Scientist: The target is an archaeal DUF7718 domain-containing protein: MADRERQQSWSEFLDSKRENILFVRFVFSQDFKSVEEFAVIYVSIMDDKTRQILRYDCSVFEGVHVHQFYKKPLAKKYLKMEKSFDAIEELVRTVREKWAVFLSEFKENRYI

The starting binder is a nanobody, numbered sequentially along its chain: EVQLVESGGGLVQAGGSLRLSCVASGIIDRDNVPAWYRQPPGNERDWVATIFALSKAYADSVKGRFTVSRDNAKNTLYLQMNSLEPEDTATYYCWDSNRKIWGQGTLVTVSS

Where do they meet?

Colleague: Mostly on the target's strands. Binder Val33 and Phe52 cover a hydrophobic patch around target Phe23 and Ile41, while binder Asp31 pairs with target Arg25. CDR2 runs beside target Ser9 and Trp10, and CDR3 and the framework meet target Asp48 to Gln52. All structures and binding effects here come from prediction, not laboratory measurement.

Scientist: Does p.Ser55Ala, in CDR2, enhance binding?

Colleague: No, predicted binding is essentially unaltered. Binder Ser55 hydrogen-bonds to target Ser9 and Trp10. Alanine gives up those bonds but rests against both residues and Phe23, while binder Lys56 gains a backbone bond to target Ser11. The changes may cancel, and the starting design stays.

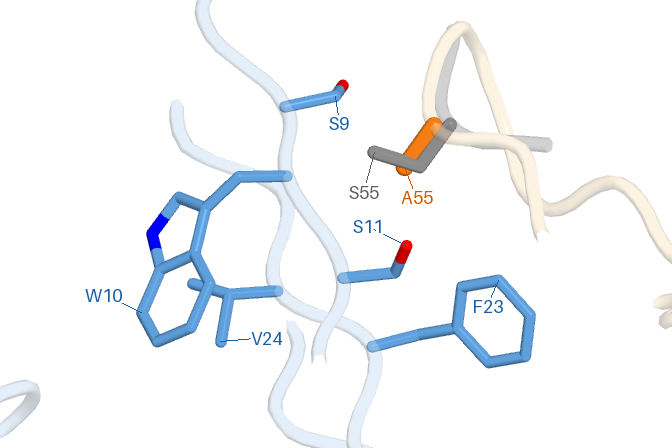
Edit p.Ser55Ala near target Ser9, Trp10 and Phe23, with the old side chain gray, the new orange and target residues blue. Dashes in these pictures mark polar contacts in a single prediction; the discussion ignores those that don't recur across predictions.

Scientist: Should I expect p.Lys100Glu, in CDR3, to boost binding?

Colleague: Yes, a boost is predicted, and this becomes the best design so far. Neither side chain makes a lasting contact in this comparison, so the contacts offer no clear explanation. Removing a positive charge may help near a target surface bearing lysine and arginine.

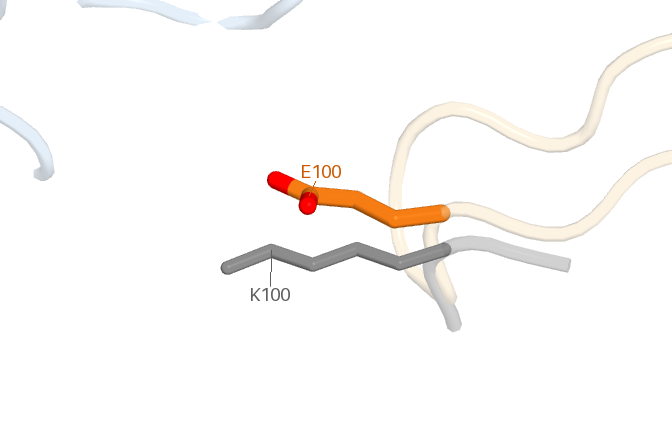
Edit p.Lys100Glu, with no target residue near enough to draw.

Scientist: With Glu100 in place, is p.Ser55Ala a downgrade?

Colleague: No, it is a predicted upgrade, and it is kept. Here binder Ser55 bonds to target Ser9 only through the backbone, so its hydroxyl may have less to lose. Alanine again nestles against target Ser9, Trp10 and Phe23, and binder Lys56 again bonds to target Ser11. An edit's value can depend on its background.

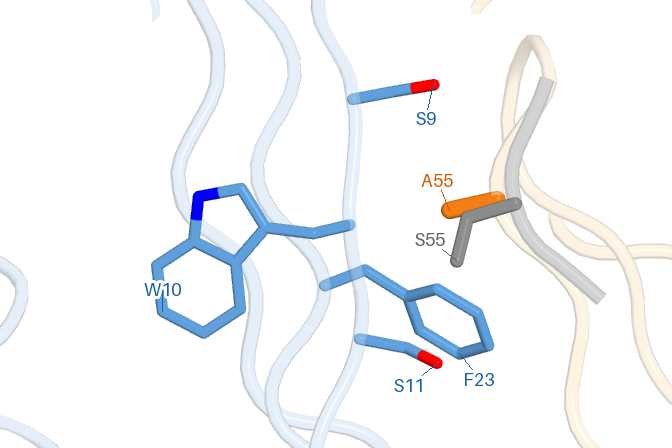
Edit p.Ser55Ala beside target Ser9, Trp10, Ser11 and Phe23.

Scientist: Does p.Trp95Tyr, in CDR3, enhance binding?

Colleague: No, modelled binding hardly moves, so Trp95 stays. Tyrosine loses tryptophan's hydrogen bond to the backbone of target Thr50 but still lies against Lys49 and Thr50. Aromatic contact may matter more than that bond.

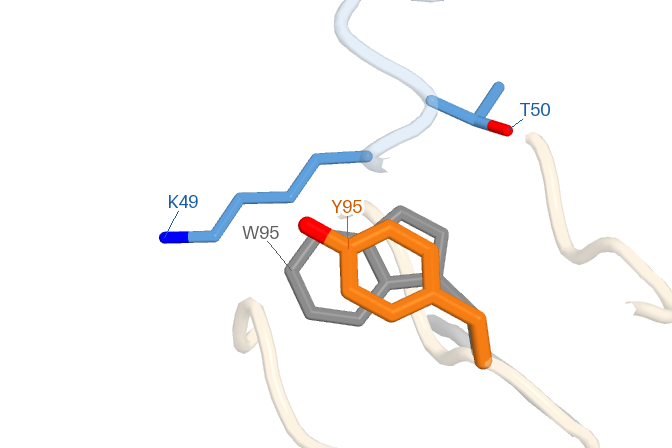
Edit p.Trp95Tyr beside target Lys49 and Thr50.

Scientist: Should I expect p.Leu54Gly with p.Lys56Ala, both in CDR2, to boost binding?

Colleague: Yes, the predictions indicate a boost, and both carry forward. Binder Leu54 only grazes target Gln7 and Ser9, and glycine still brushes Ser9. Ala56 keeps the backbone bond to target Ser11. Shedding little-used bulk and a positive charge may help the loop settle, but neither edit can be credited alone.

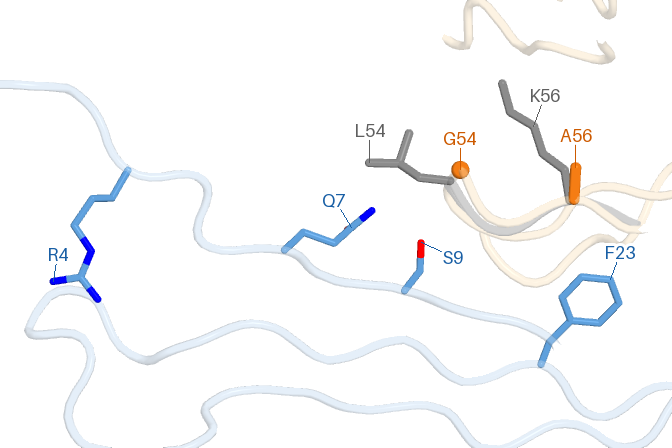
Edits p.Leu54Gly and p.Lys56Ala near target Gln7, Ser9 and Phe23.

Scientist: Is combining p.Thr50Phe, p.Ala53Asn and p.Ala55His in CDR2 a downgrade from the best design so far?

Colleague: Yes, a large predicted downgrade, so all are dropped. Binder Phe50 reaches beyond target Phe23 to Ile21 and Ile45. Asn53 loses alanine's contact with target Arg25 and its backbone bond to Ser9, while His55 bonds to Ser9 but leaves Phe23. Larger side chains may crowd this face, though no single culprit is isolated.

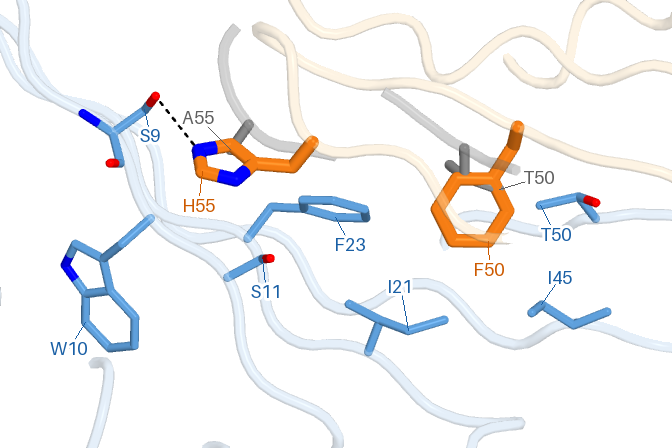
Edits p.Thr50Phe and p.Ala55His among target Ser9, Trp10, Ile21, Phe23 and Ile45.

Scientist: Does p.Phe52Tyr in CDR2, with p.Ser97Thr and p.Arg99Asn in CDR3, enhance binding?

Colleague: Yes, it enhances predicted binding, and all three are kept. Binder Tyr52 retains the ring's contacts with target Phe23, Arg25, Ala39 and Ile41, and adds a hydrogen bond to Arg25. Where Ser97 only skimmed the surface, Thr97 bonds to the backbone of target Thr50 and leans on Arg51 and Gln52. Binder position 99 has no lasting contact either way, but sheds a positive charge. Any of these could contribute.

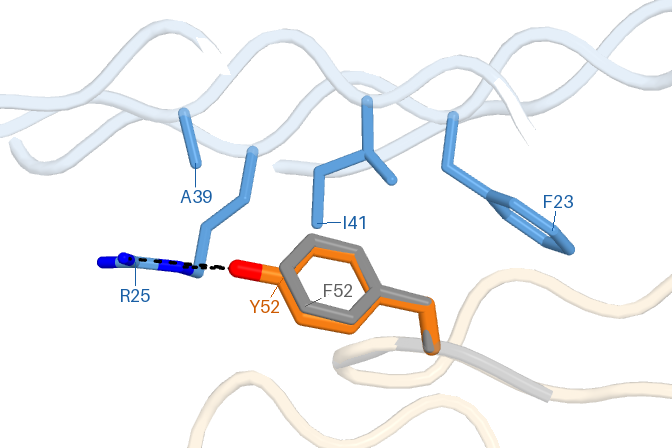
Edit p.Phe52Tyr among target Phe23, Arg25, Ala39 and Ile41.

Scientist: Should I expect p.Tyr58Phe, in CDR2, to boost binding?

Colleague: No, expect no change in predicted binding, and Tyr58 stays. Either ring only brushes target Phe13 and Arg18, so the hydroxyl seems to do little.

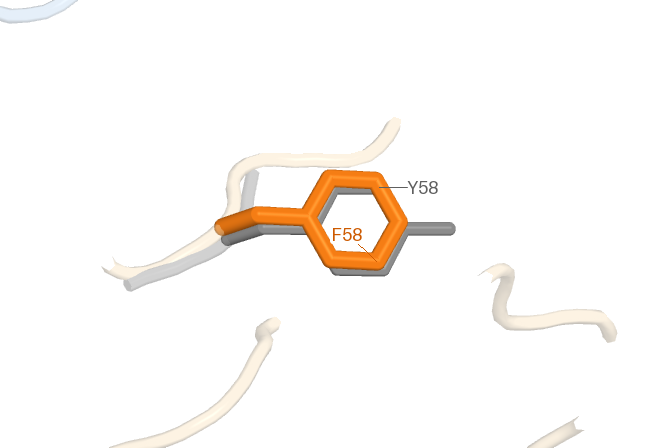
Edit p.Tyr58Phe, with no target residue near enough to draw.

Scientist: Is p.Tyr58Asn a downgrade?

Colleague: No, it is computed to be a lateral move and is not adopted. Asparagine trades the ring's glancing contacts for a backbone hydrogen bond to target Arg18. The ring itself appears dispensable.

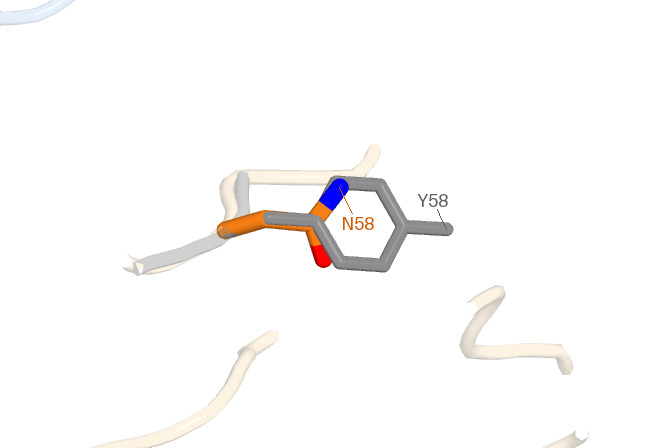
Edit p.Tyr58Asn, with no target residue in drawing range.

Scientist: Does p.Asp31Trp in CDR1, together with p.Tyr52Phe, enhance binding?

Colleague: No, it sharply reduces predicted binding and is discarded. Binder Asp31 forms salt bridges with target Arg25 and Arg55, and Tyr52 covers the hydrophobic patch, but neither replacement holds any lasting contact. Phenylalanine sits well there in earlier designs, so I suspect the bulky, uncharged Trp31, although this mutant does not isolate it.

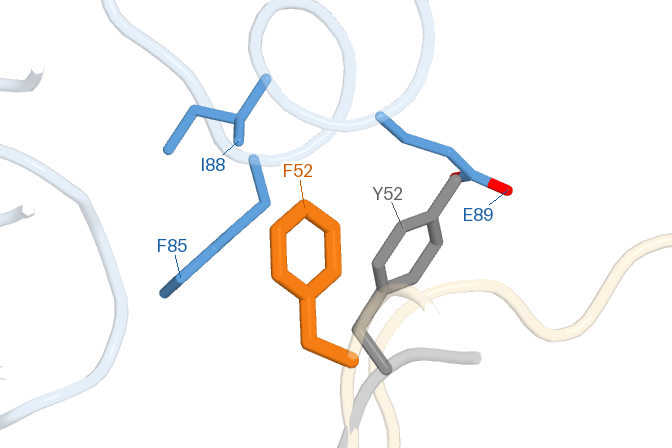
Edit p.Tyr52Phe near target Phe85, Ile88 and Glu89, with the old binder overlaid on the new pose.

Scientist: Should I expect p.Tyr52Arg to boost binding?

Colleague: No, expect a steep decline in modelled binding, so Tyr52 stays. Arginine still touches target Phe23 and Ile41, but loses Ala39 and Arg25 and brings its charge close to target Arg55. The salt bridges from binder Asp31 to target Arg25 and binder Arg30 to target Glu37 also disappear. A positive charge probably suits this arginine-flanked patch poorly.

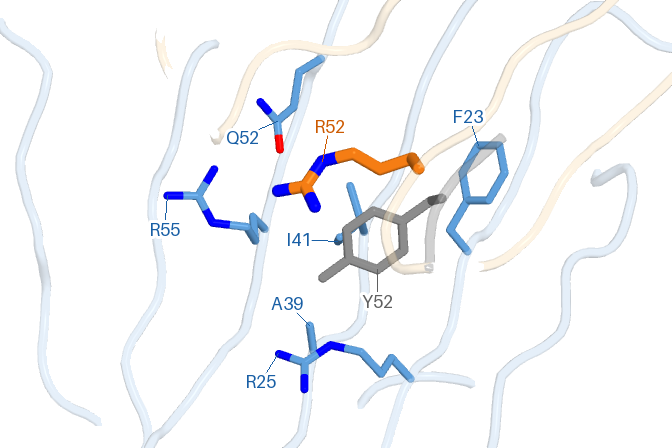
Edit p.Tyr52Arg among target Phe23, Arg25, Ile41 and Arg55.

Scientist: Is p.Ala57Leu, in CDR2, a downgrade?

Colleague: Yes, a predicted downgrade, and Ala57 stays. Alanine fits against target Phe13 and Ile21. Leucine adds Ser11 and Glu12, but binder Ala56 loses its backbone bond to target Ser11, and binder Trp47 leaves target Ile21. The extra bulk may push its neighbours off the surface.

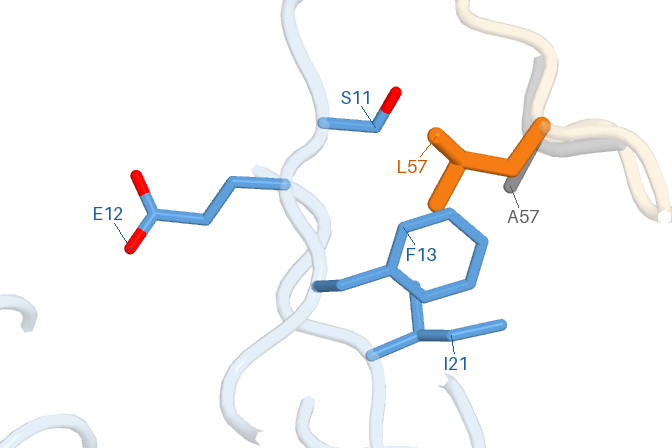
Edit p.Ala57Leu beside target Ser11, Glu12, Phe13 and Ile21.

Scientist: Does p.Thr50Tyr enhance binding?

Colleague: No, predicted binding falls greatly, and the binder keeps Thr50. Threonine touches only target Phe23, whereas tyrosine also reaches Ile21 and Ile45 and hydrogen-bonds to the target's own Thr50. Yet binder Asp31 loses its salt bridge to target Arg55, and binder Trp47 and Tyr52 both lose contacts. As with the mutant containing Phe50, a ring here may disturb the surrounding fit.

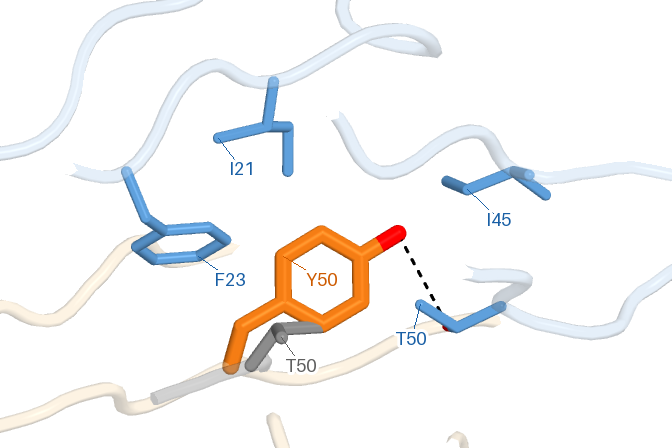
Edit p.Thr50Tyr among target Ile21, Phe23, Ile45 and Thr50.

Scientist: Should I expect p.Val33Tyr, in CDR1, to boost binding?

Colleague: No, expect a large drop in predicted binding, so Val33 stays. Valine sits against target Phe23, Ile41 and Val43. Tyrosine leaves Phe23 and hydrogen-bonds to Gln52, while binder Asp31 loses its links to target Arg25 and Gln52. The space seems sized for a compact hydrophobic residue.

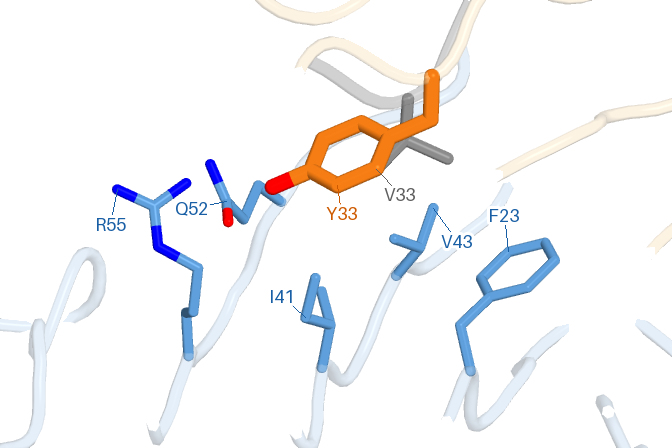
Edit p.Val33Tyr among target Phe23, Ile41, Val43 and Gln52.

Scientist: Is p.Arg30Trp in CDR1, with p.Tyr52Met, a downgrade?

Colleague: Yes, the modelling makes it a downgrade, and neither is kept. Binder Trp30 gives up the salt bridge to target Glu37 and lies against Ala39, Ile41 and Arg55. Met52 keeps target Phe23 and Ile41 but loses Ala39 and Arg25, and binder Asp31 also parts from Arg25. The new packing apparently cannot repay those losses, whichever edit causes them.

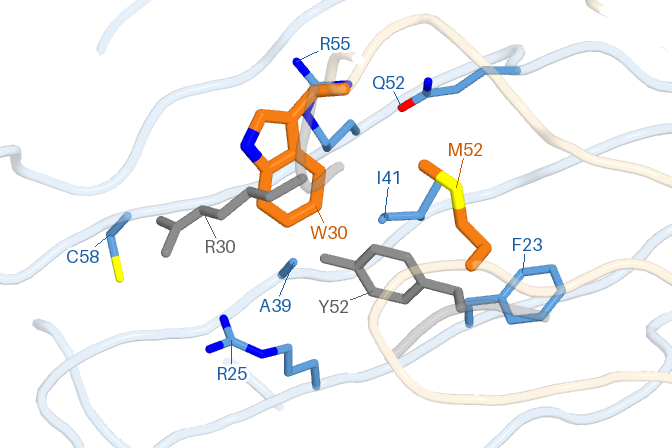
Edits p.Arg30Trp and p.Tyr52Met near target Phe23, Arg25, Ala39, Ile41 and Arg55.

Scientist: Does p.Glu100Met enhance binding?

Colleague: No, computed binding is about the same, so Glu100 stays. In the best design so far, it forms salt bridges with target Arg51 and Arg110, while methionine simply rests against Arg51. Those bridges seem optional, which suggests the earlier gain comes mainly from removing lysine.

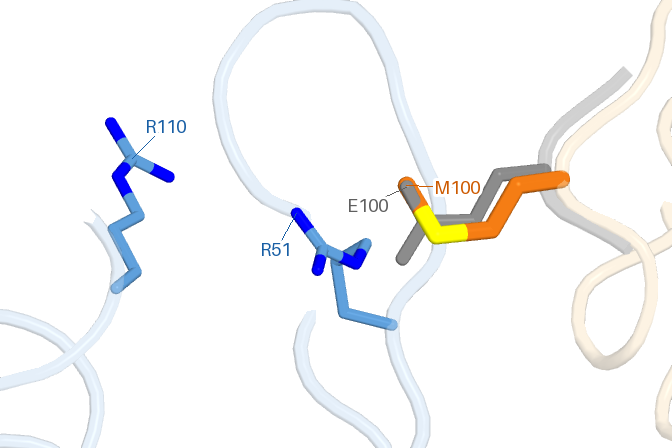
Edit p.Glu100Met beside target Arg51 and Arg110.

Scientist: Should I expect p.Tyr58Arg to boost binding?

Colleague: No, expect no real predicted change, and Tyr58 remains. Like asparagine, arginine replaces the ring's light contacts with a backbone bond to target Arg18. This peripheral position seems to tolerate even a positive charge.

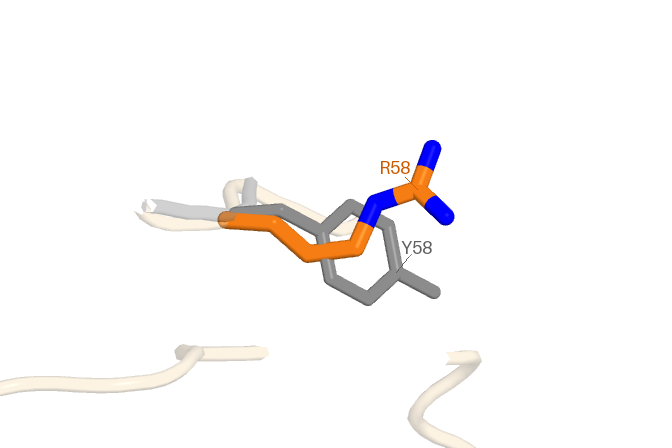
Edit p.Tyr58Arg, with no target residue near enough to draw.

Scientist: Is p.Asp31Thr with p.Ala53Leu a downgrade?

Colleague: Yes, a predicted downgrade, and both are dropped. Binder Thr31 touches target Arg55 but cannot form aspartate's salt bridges. Leu53 stays against target Arg25 while its backbone bond shifts from Ser9 to Gln7, and binder Val33 loses target Phe23 and Ile41. Lost charge, added bulk or both could be responsible.

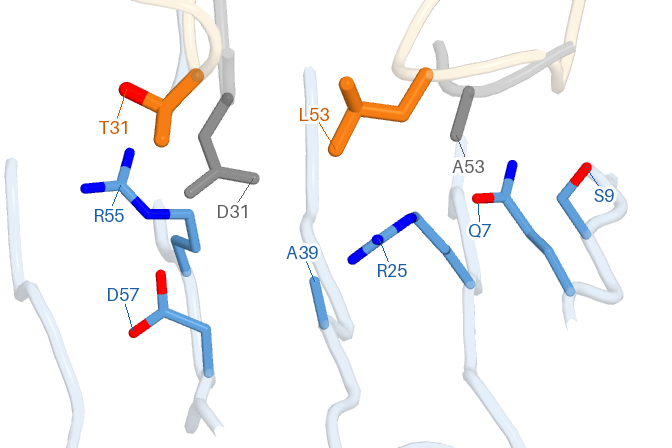
Edits p.Asp31Thr and p.Ala53Leu near target Gln7, Ser9, Arg25 and Arg55.

Scientist: Does p.Asn98Ser, in CDR3, enhance binding?

Colleague: No, predicted binding is essentially unaltered, and Asn98 stays. Serine loses asparagine's hydrogen bond to target Gln52 and makes no lasting contact, so that bond appears to contribute little.

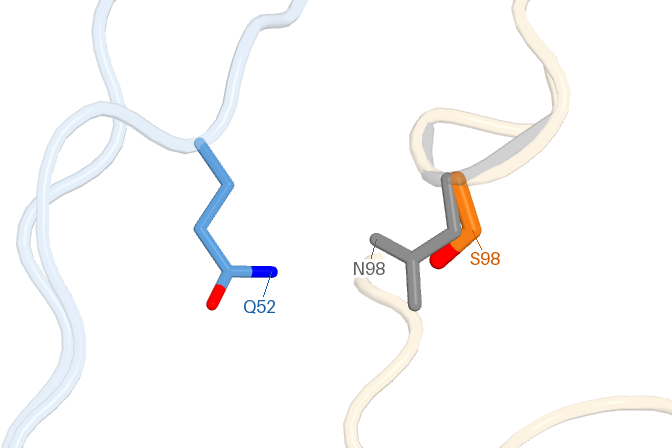
Edit p.Asn98Ser beside target Gln52.

Scientist: Which design is best overall?

Colleague: The one carrying p.Phe52Tyr, p.Leu54Gly, p.Ser55Ala, p.Lys56Ala, p.Ser97Thr, p.Arg99Asn and p.Lys100Glu. It is predicted to bind far better than the start, with a confidently modelled interface: EVQLVESGGGLVQAGGSLRLSCVASGIIDRDNVPAWYRQPPGNERDWVATIYAGAAAYADSVKGRFTVSRDNAKNTLYLQMNSLEPEDTATYYCWDTNNEIWGQGTLVTVSS

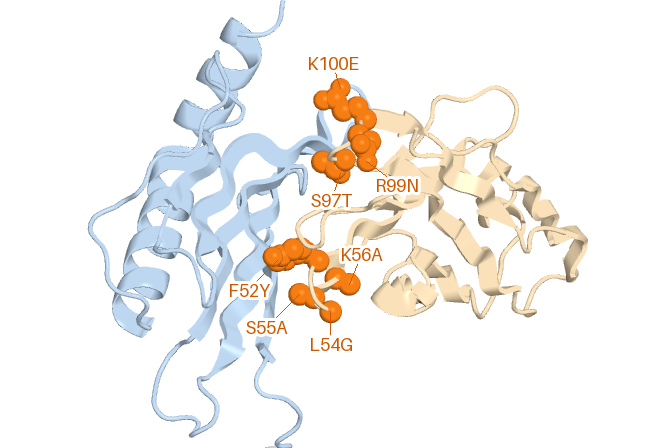
The final complex, with the target pale blue, the binder pale orange and side chains that differ from the start as orange spheres.

Scientist: What does this target want from a binder?

Colleague: The predictions favor a close fit over target Phe23, Ile41 and Val43, with compact valine at binder position 33 and an aromatic ring at 52. They favor aspartate at 31, facing target Arg25 and Arg55, though the edits removing it always have a partner edit.

In CDR2 they favor small residues: threonine at binder position 50, and glycine or alanine from 53 to 57, where the backbone bonds to target Ser9 and Ser11. In CDR3 they favor an aromatic at 95 against target Lys49 and Thr50, and glutamate or methionine over lysine at 100. Thr97 and Asn99 belong to a favorable combination, while positions 58 and 98 tolerate the edits tried.

They disfavor positive charge at binder position 52 and extra bulk at 33, 50 or 57, where a side chain can gain contacts of its own while costing its neighbours theirs.